Scientist: The target is a DUF3788 domain-containing protein from the Terrabacteria group: MLAERIDALYDMDRIWDSGGKGWSYELKWRRGGKTLCALYAKEDSIGFMVILGKAEREKFEALRGGFSPQIWAVYDAARTYHDGKWIMFEPTDESLFDDFMRLLAIKRRLNRKSR

The starting nanobody, numbered sequentially along its chain, is: QVQLQESGGGLVQAGGSLRLSCAASGSILRPVISGWYRQAPGKEREFVAGIDFLGDTDYADSVKGRFTISRDNAKNTVYLQMNSLKPEDTAVYYCAVSKSFYYFRGIDNEDSYDYWGQGTQVTVSS

Folding the sequences together gives this model.
Amino acid sequence: MLAERIDALYDMDRIWDSGGKGWSYELKWRRGGKTLCALYAKEDSIGFMVILGKAEREKFEALRGGFSPQIWAVYDAARTYHDGKWIMFEPTDESLFDDFMRLLAIKRRLNRKSR
Amino acid sequence: QVQLQESGGGLVQAGGSLRLSCAASGSILRPVISGWYRQAPGKEREFVAGIDFLGDTDYADSVKGRFTISRDNAKNTVYLQMNSLKPEDTAVYYCAVSKSFYYFRGIDNEDSYDYWGQGTQVTVSS
């Protein structure tokens, strides 16, 4: 479901790996040495991770009214490391999935014009 | 339910200007894309201009440099400023929005848009 939405918008490699740190599985979307996002899974839970670099954070911050409060709560609590701000969501339903797609569009542009 | 209400159409002389407005109400507060289309009598509806939630814009070649799309998020309203109007700009102008990227096919593709206004007539006299 979330993976299908990502695949519909982005033609990228999917890389499976062990999840580590309490997760069973990790699925990354990658192209050209860059990671768009990752999904994590364990028994009854999923995680959705996006890492925002400085320029991407500036774009996101400029859109404060454009995302639901739950997105901003997780963003504001997340740590920033040398490679970016690591933002992990643990959704319990699909209510945030449209916001997740908006977040991905900040990181990587969709095709703008039809063929 | 999203309801779109266009306004600002009317009769104007060639070389004149009009500003169209499209106010959204209902459940949508932050569309991911918004666009303007137009349809002249006997012709297919065509893309005019689009703007995404990041503020990036696209225009049909026939209106570049003359028309400007913009958005006021506080009023949940999209505008089309039309300058240097020509008789060939005469058409019914429709606004359209989408709430998500679920069916996104490009900002200039009608299938990317979930909701459509009723249209407003723009008539440009010589």

Colleague: All structures and binding outcomes here are computed, not measured.

Scientist: Is D52→E + F101→S, in the binder's CDR2 and CDR3 loops, deleterious to binding?

Colleague: The starting design, our reference, has no reliable placement on the target, so the old contacts are unknown. Yes, the pair is predicted to be deleterious. It lengthens an acid and removes an aromatic ring, but their effects cannot be separated.

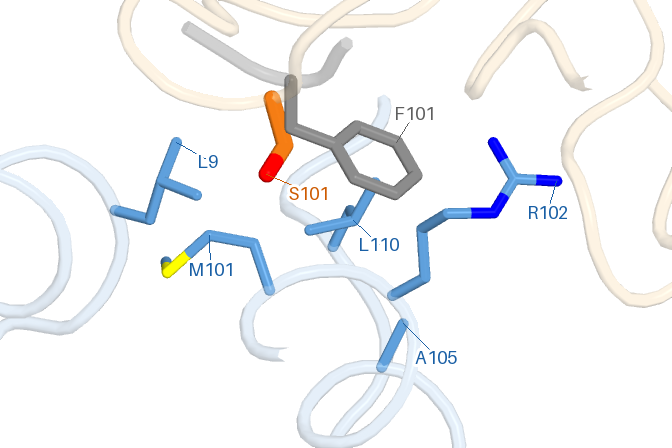
F101→S is shown with target L9, M101, A105 and L110, with the old side chain gray, the new orange and target residues blue. The close-ups each come from a single predicted structure, whose polar contacts are dashed; some don't hold up in repeat predictions, and the text doesn't count them.

Scientist: Is binding impaired by G106→R in CDR3?

Colleague: Yes, predicted binding is impaired. Arginine adds bulk and positive charge at a flexible glycine, but the complex stays too uncertain to show which matters.

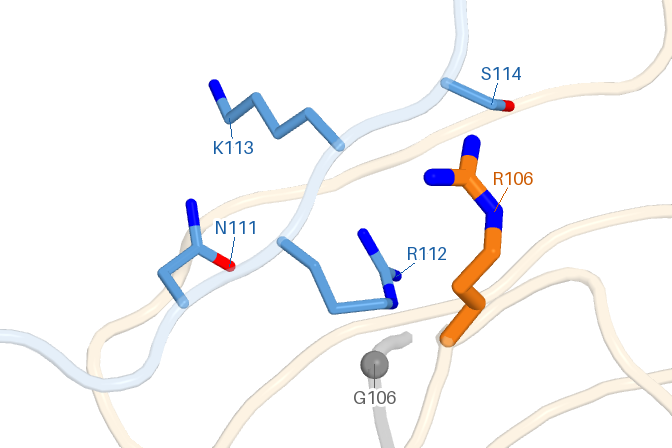
G106→R is shown with target N111, R112, K113 and S114.

Scientist: Would S100→R, also in CDR3, be expected to raise or lower binding?

Colleague: Lower it, most likely. A small hydroxyl side chain becomes long and charged, with no dependable contacts to explain the decline.

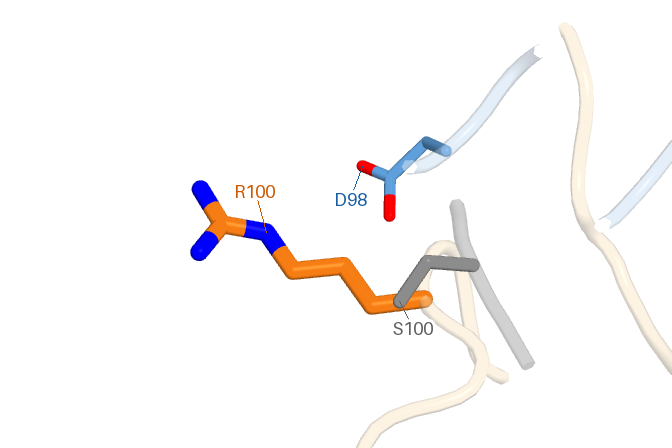
S100→R is shown with target D98.

Scientist: Does D52→R bring about stronger binding than the reference?

Colleague: No, modelled binding weakens. This reverses a CDR2 charge, and the binder's placement remains unresolved.

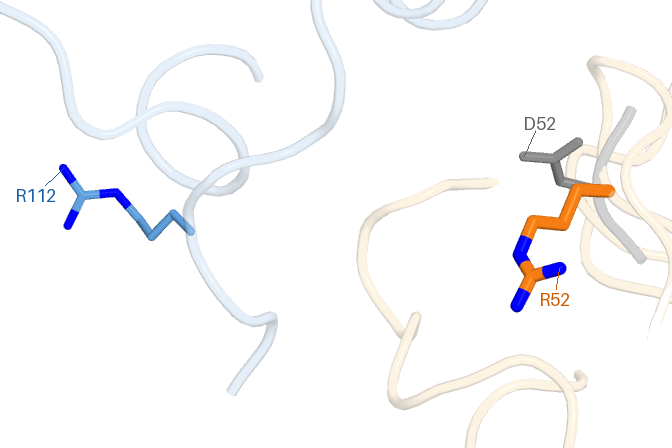
D52→R is shown with target R112.

Scientist: Has binding improved with L54→M + D108→Q, in CDR2 and CDR3?

Colleague: No, predicted binding has declined. A branched hydrophobic residue becomes more flexible and an acid becomes a neutral amide; either could be responsible.

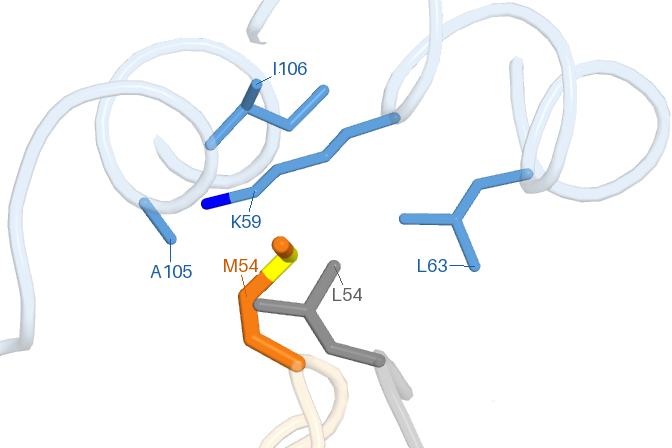
L54→M is shown with target K59, L63, A105 and I106.

Scientist: Is D52→E + Y59→L, both in CDR2, deleterious?

Colleague: Yes, it is computed to be. Both variants with binder E52 fare worse, but each carries a second replacement, so glutamate alone cannot be blamed.

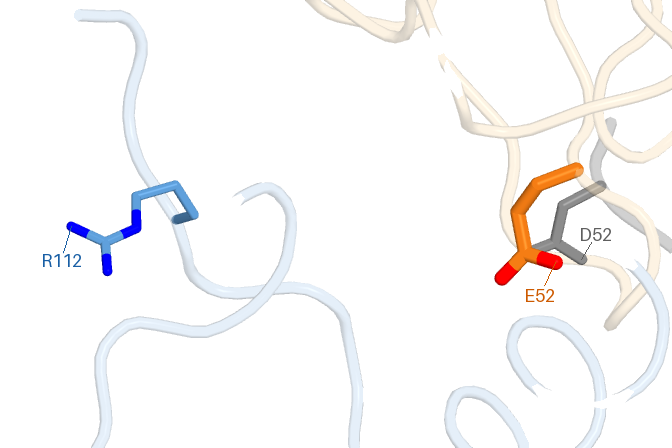
D52→E is shown with target R112.

Scientist: Is binding impaired by F53→V + Y102→D, in CDR2 and CDR3?

Colleague: Yes, in the predictions. Losing two aromatic rings may remove useful packing surface, though no trustworthy structure of this variant confirms that.

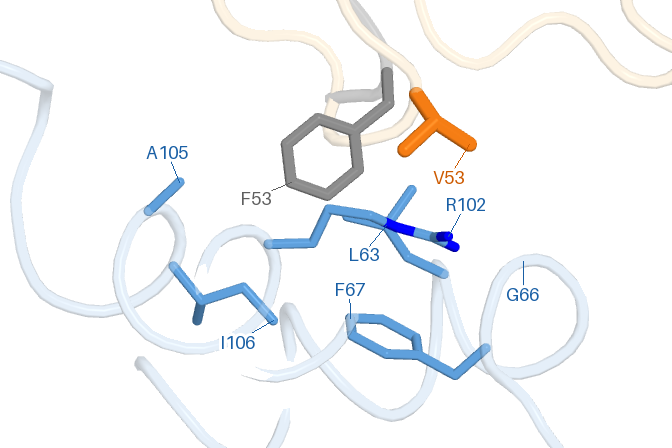
F53→V is shown with target L63, F67, R102 and I106.

Scientist: Would D56→T in CDR2 be expected to raise or lower binding?

Colleague: Most likely lower it. Threonine removes a negative charge and branches near the backbone, but its partners are unknown.

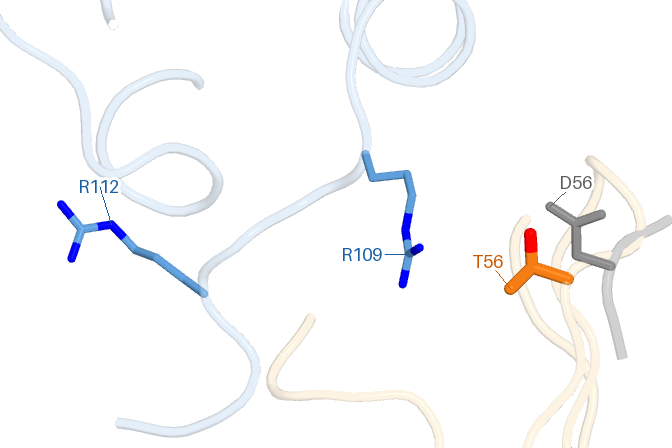
D56→T is shown with target R109 and R112.

Scientist: Does D108→S give stronger binding?

Colleague: No, predicted binding weakens. This time the CDR3 aspartate is replaced alone, suggesting that it contributes something serine cannot.

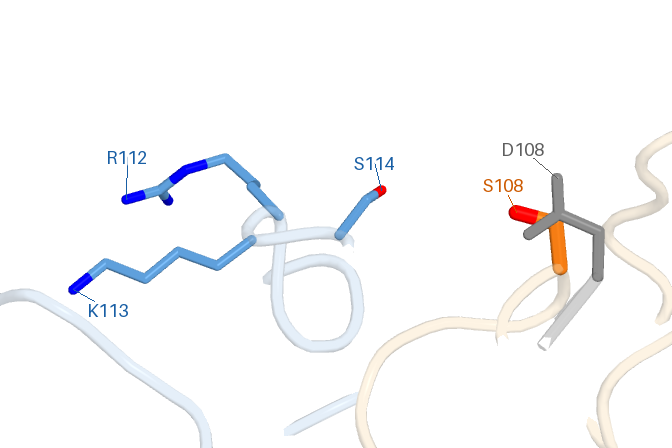
D108→S is shown with target R112, K113 and S114.

Scientist: Compared with the reference, has the G106→Y variant improved binding?

Colleague: No, computed binding has declined, again without a settled placement. Since arginine and tyrosine both fare worse, this position may need glycine's small size or flexibility.

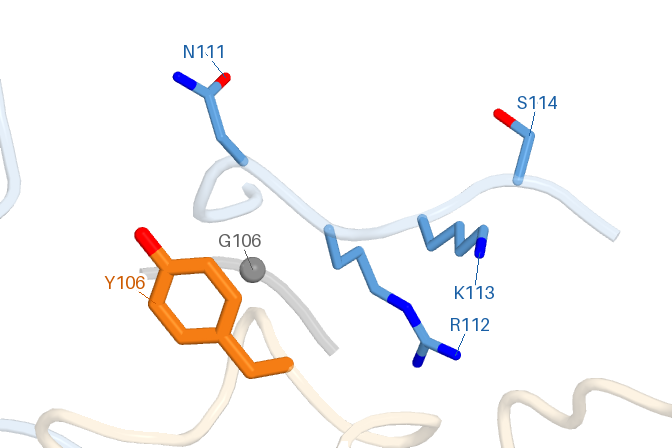
G106→Y is shown with target N111, R112, K113 and S114.

Scientist: Is F101→Y in CDR3 deleterious to binding?

Colleague: The phenylalanine's contacts are unknown, as the reference is still the starting design. No, the replacement is predicted to be highly advantageous, and this variant becomes the reference. The binder now has a credible placement, with its Y101 resting against target L9, M101, A105 and L110. The ring suits that hydrophobic patch. The only addition is a hydroxyl, however, and these contacts do not explain why it helps so much.

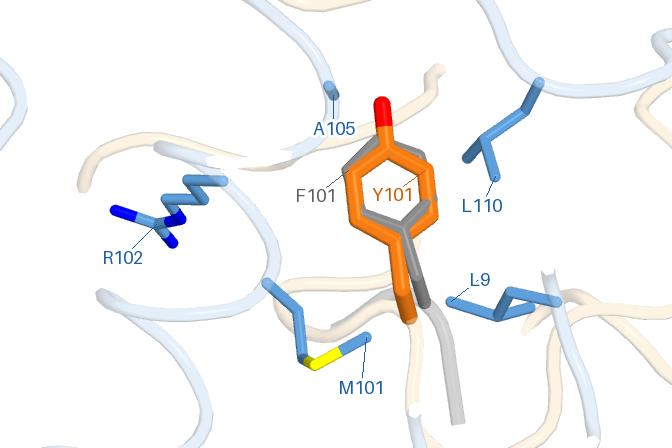
F101→Y is shown with target L9, M101, A105 and L110.

Scientist: On this new reference, is binding impaired by S100→R?

Colleague: Binder S100 hydrogen-bonds to target D98. Yes, predicted binding is severely impaired, and the binder can no longer be placed reliably. Arginine might seem a natural partner for aspartate, but it fares worse on both backgrounds. The site probably needs a short hydrogen-bond donor more than an opposite charge.

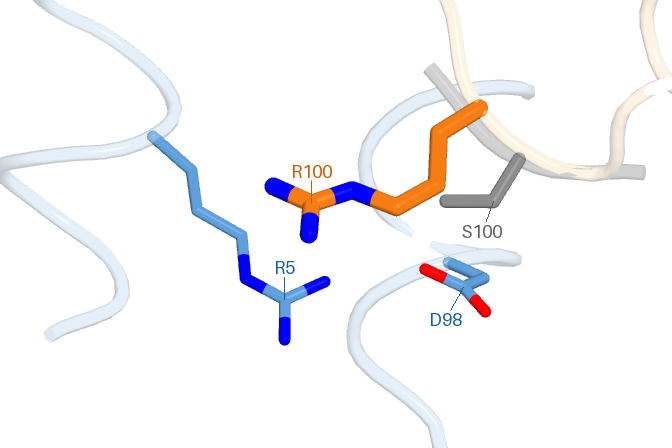
S100→R is shown with target R5 and D98.

Scientist: Would D56→W be expected to raise or lower binding?

Colleague: The backbone of binder D56 hydrogen-bonds to target R112. The replacement is expected to lower binding sharply. Tryptophan lies against target R109, while binder D52 and D58 both lose salt bridges to target R112, and D58 loses its packing there too. The bulky ring plausibly disrupts how this acidic loop meets a basic stretch of the target.

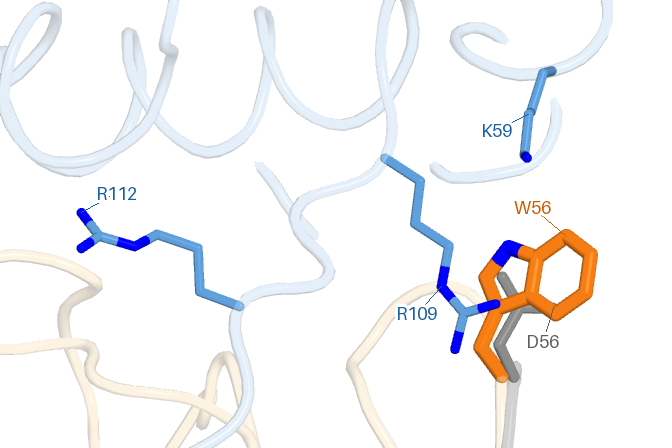
D56→W is shown with target K59, R109 and R112.

Scientist: Does R30→Y + K99→Q, in CDR1 and CDR3, bring about stronger binding?

Colleague: Binder R30 rests on target G66, and both old residues hydrogen-bond through their backbones to target R102. Yes, stronger binding is predicted, and both replacements join the reference. The backbone bonds persist, and Y30 covers target G65 as well as G66. A flat ring can sit close to glycines, which have no side chains in the way. Shedding two positive charges near target R102 may also help, but neither replacement can be credited alone.

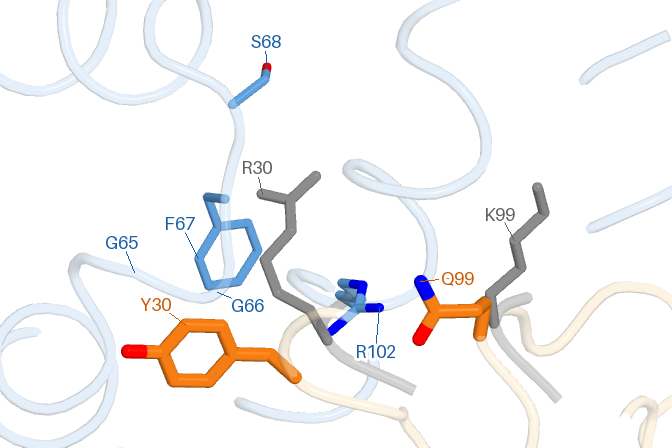
R30→Y + K99→Q is shown with target G65, G66, F67 and R102.

Scientist: Has binding improved with T57→N in CDR2?

Colleague: Binder T57 only grazes target R112. Yes, modelled binding has improved, and this variant becomes the reference. N57 merely brushes target N111, but contacts shift elsewhere. Binder L29 gains packing against target F67 and R102, and binder Y30 against target L63, while binder F53 loses it against target A105 and I106. The benefit may therefore be indirect, through a change in how the loops sit.

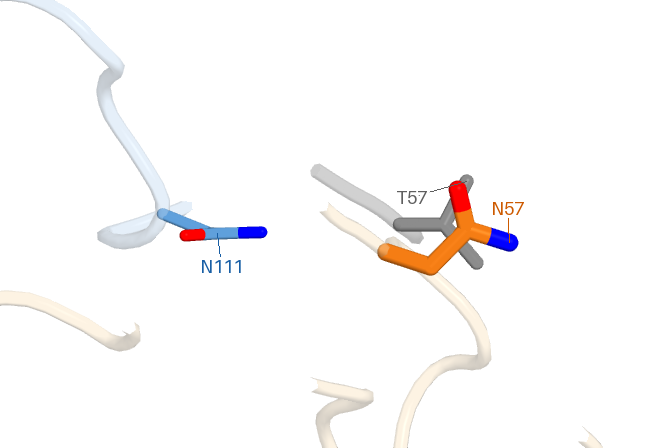
T57→N is shown with target N111.

Scientist: Is L29→S in CDR1 deleterious?

Colleague: Binder L29 nestles against target F67 and R102. Yes, the replacement is predicted to be deleterious. Serine scarcely reaches R102, and binder Y30 loses its packing with target L63 and its hydrogen bonds to the backbone of target G65. Binder F53 regains contact with target A105, apparently without compensating. Leucine probably both supplies hydrophobic contact and holds its neighbor in position.

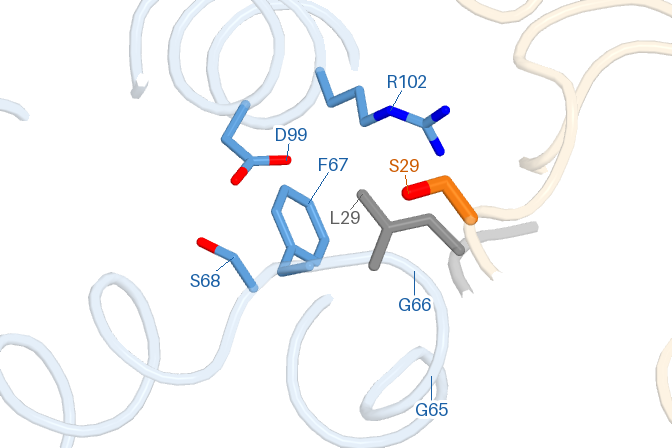
L29→S is shown with target G65, G66, F67 and R102.

Scientist: Is binding impaired by L54→F + S100→N?

Colleague: Binder L54 sits among target K59, A105, I106 and R109, and binder S100 hydrogen-bonds to target D98. Yes, predicted binding is greatly impaired. F54 trades target K59 for L63, while N100 touches D98 without the hydrogen bond. Binder F53 picks up target G66, but binder Y30 loses its contact with target L63 and its backbone-to-backbone bond with target G65. Crowding by the ring, the missing serine bond, or both could explain the drop.

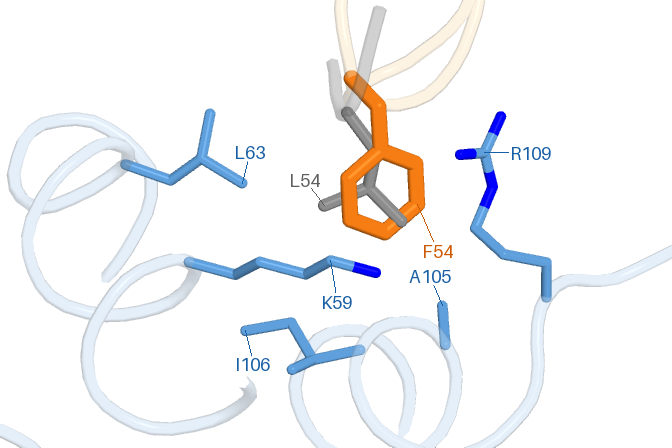
L54→F is shown with target K59, L63, A105, I106 and R109.

Scientist: Which design is best overall?

Colleague: The one carrying R30→Y + T57→N + K99→Q + F101→Y, which has a confidently modelled interface and is predicted to bind far better than the start. Its sequence is: QVQLQESGGGLVQAGGSLRLSCAASGSILYPVISGWYRQAPGKEREFVAGIDFLGDNDYADSVKGRFTISRDNAKNTVYLQMNSLKPEDTAVYYCAVSQSYYYFRGIDNEDSYDYWGQGTQVTVSS

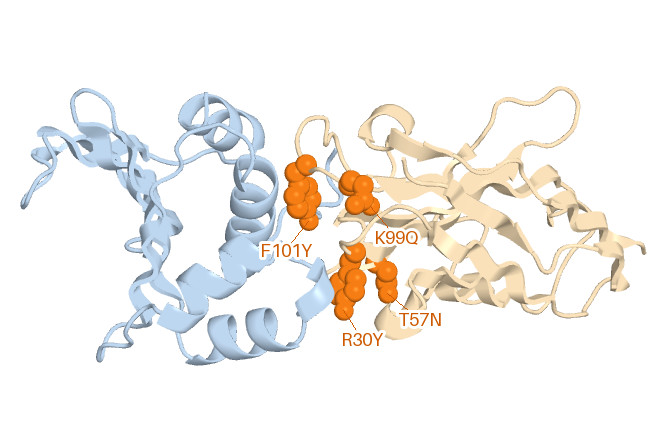
The final complex is shown with the target pale blue, the binder pale orange and side chains that differ from the start as orange spheres.

Scientist: What does this target want from a binder?

Colleague: The predictions favor aromatic and aliphatic side chains against its helices and adjoining loops. The clearest preference is for tyrosine at binder position 101, on target L9, M101, R102, A105 and L110, with binder F104 sharing that patch. In CDR1, they favor leucine at 29 against target F67 and R102, and tyrosine at 30 over target G65 and G66, the latter assessed only together with glutamine at 99. Binder F53 and L54 extend the hydrophobic surface.

Among polar positions, they favor a small serine at 100 to hydrogen-bond with target D98, asparagine over threonine at 57, and an acidic CDR2, whose D56 forms a salt bridge with target R109 in the final model. They argue against arginine at binder positions 52 and 100, threonine or tryptophan at 56, serine at 29 or 108, and bulky replacements for binder G106.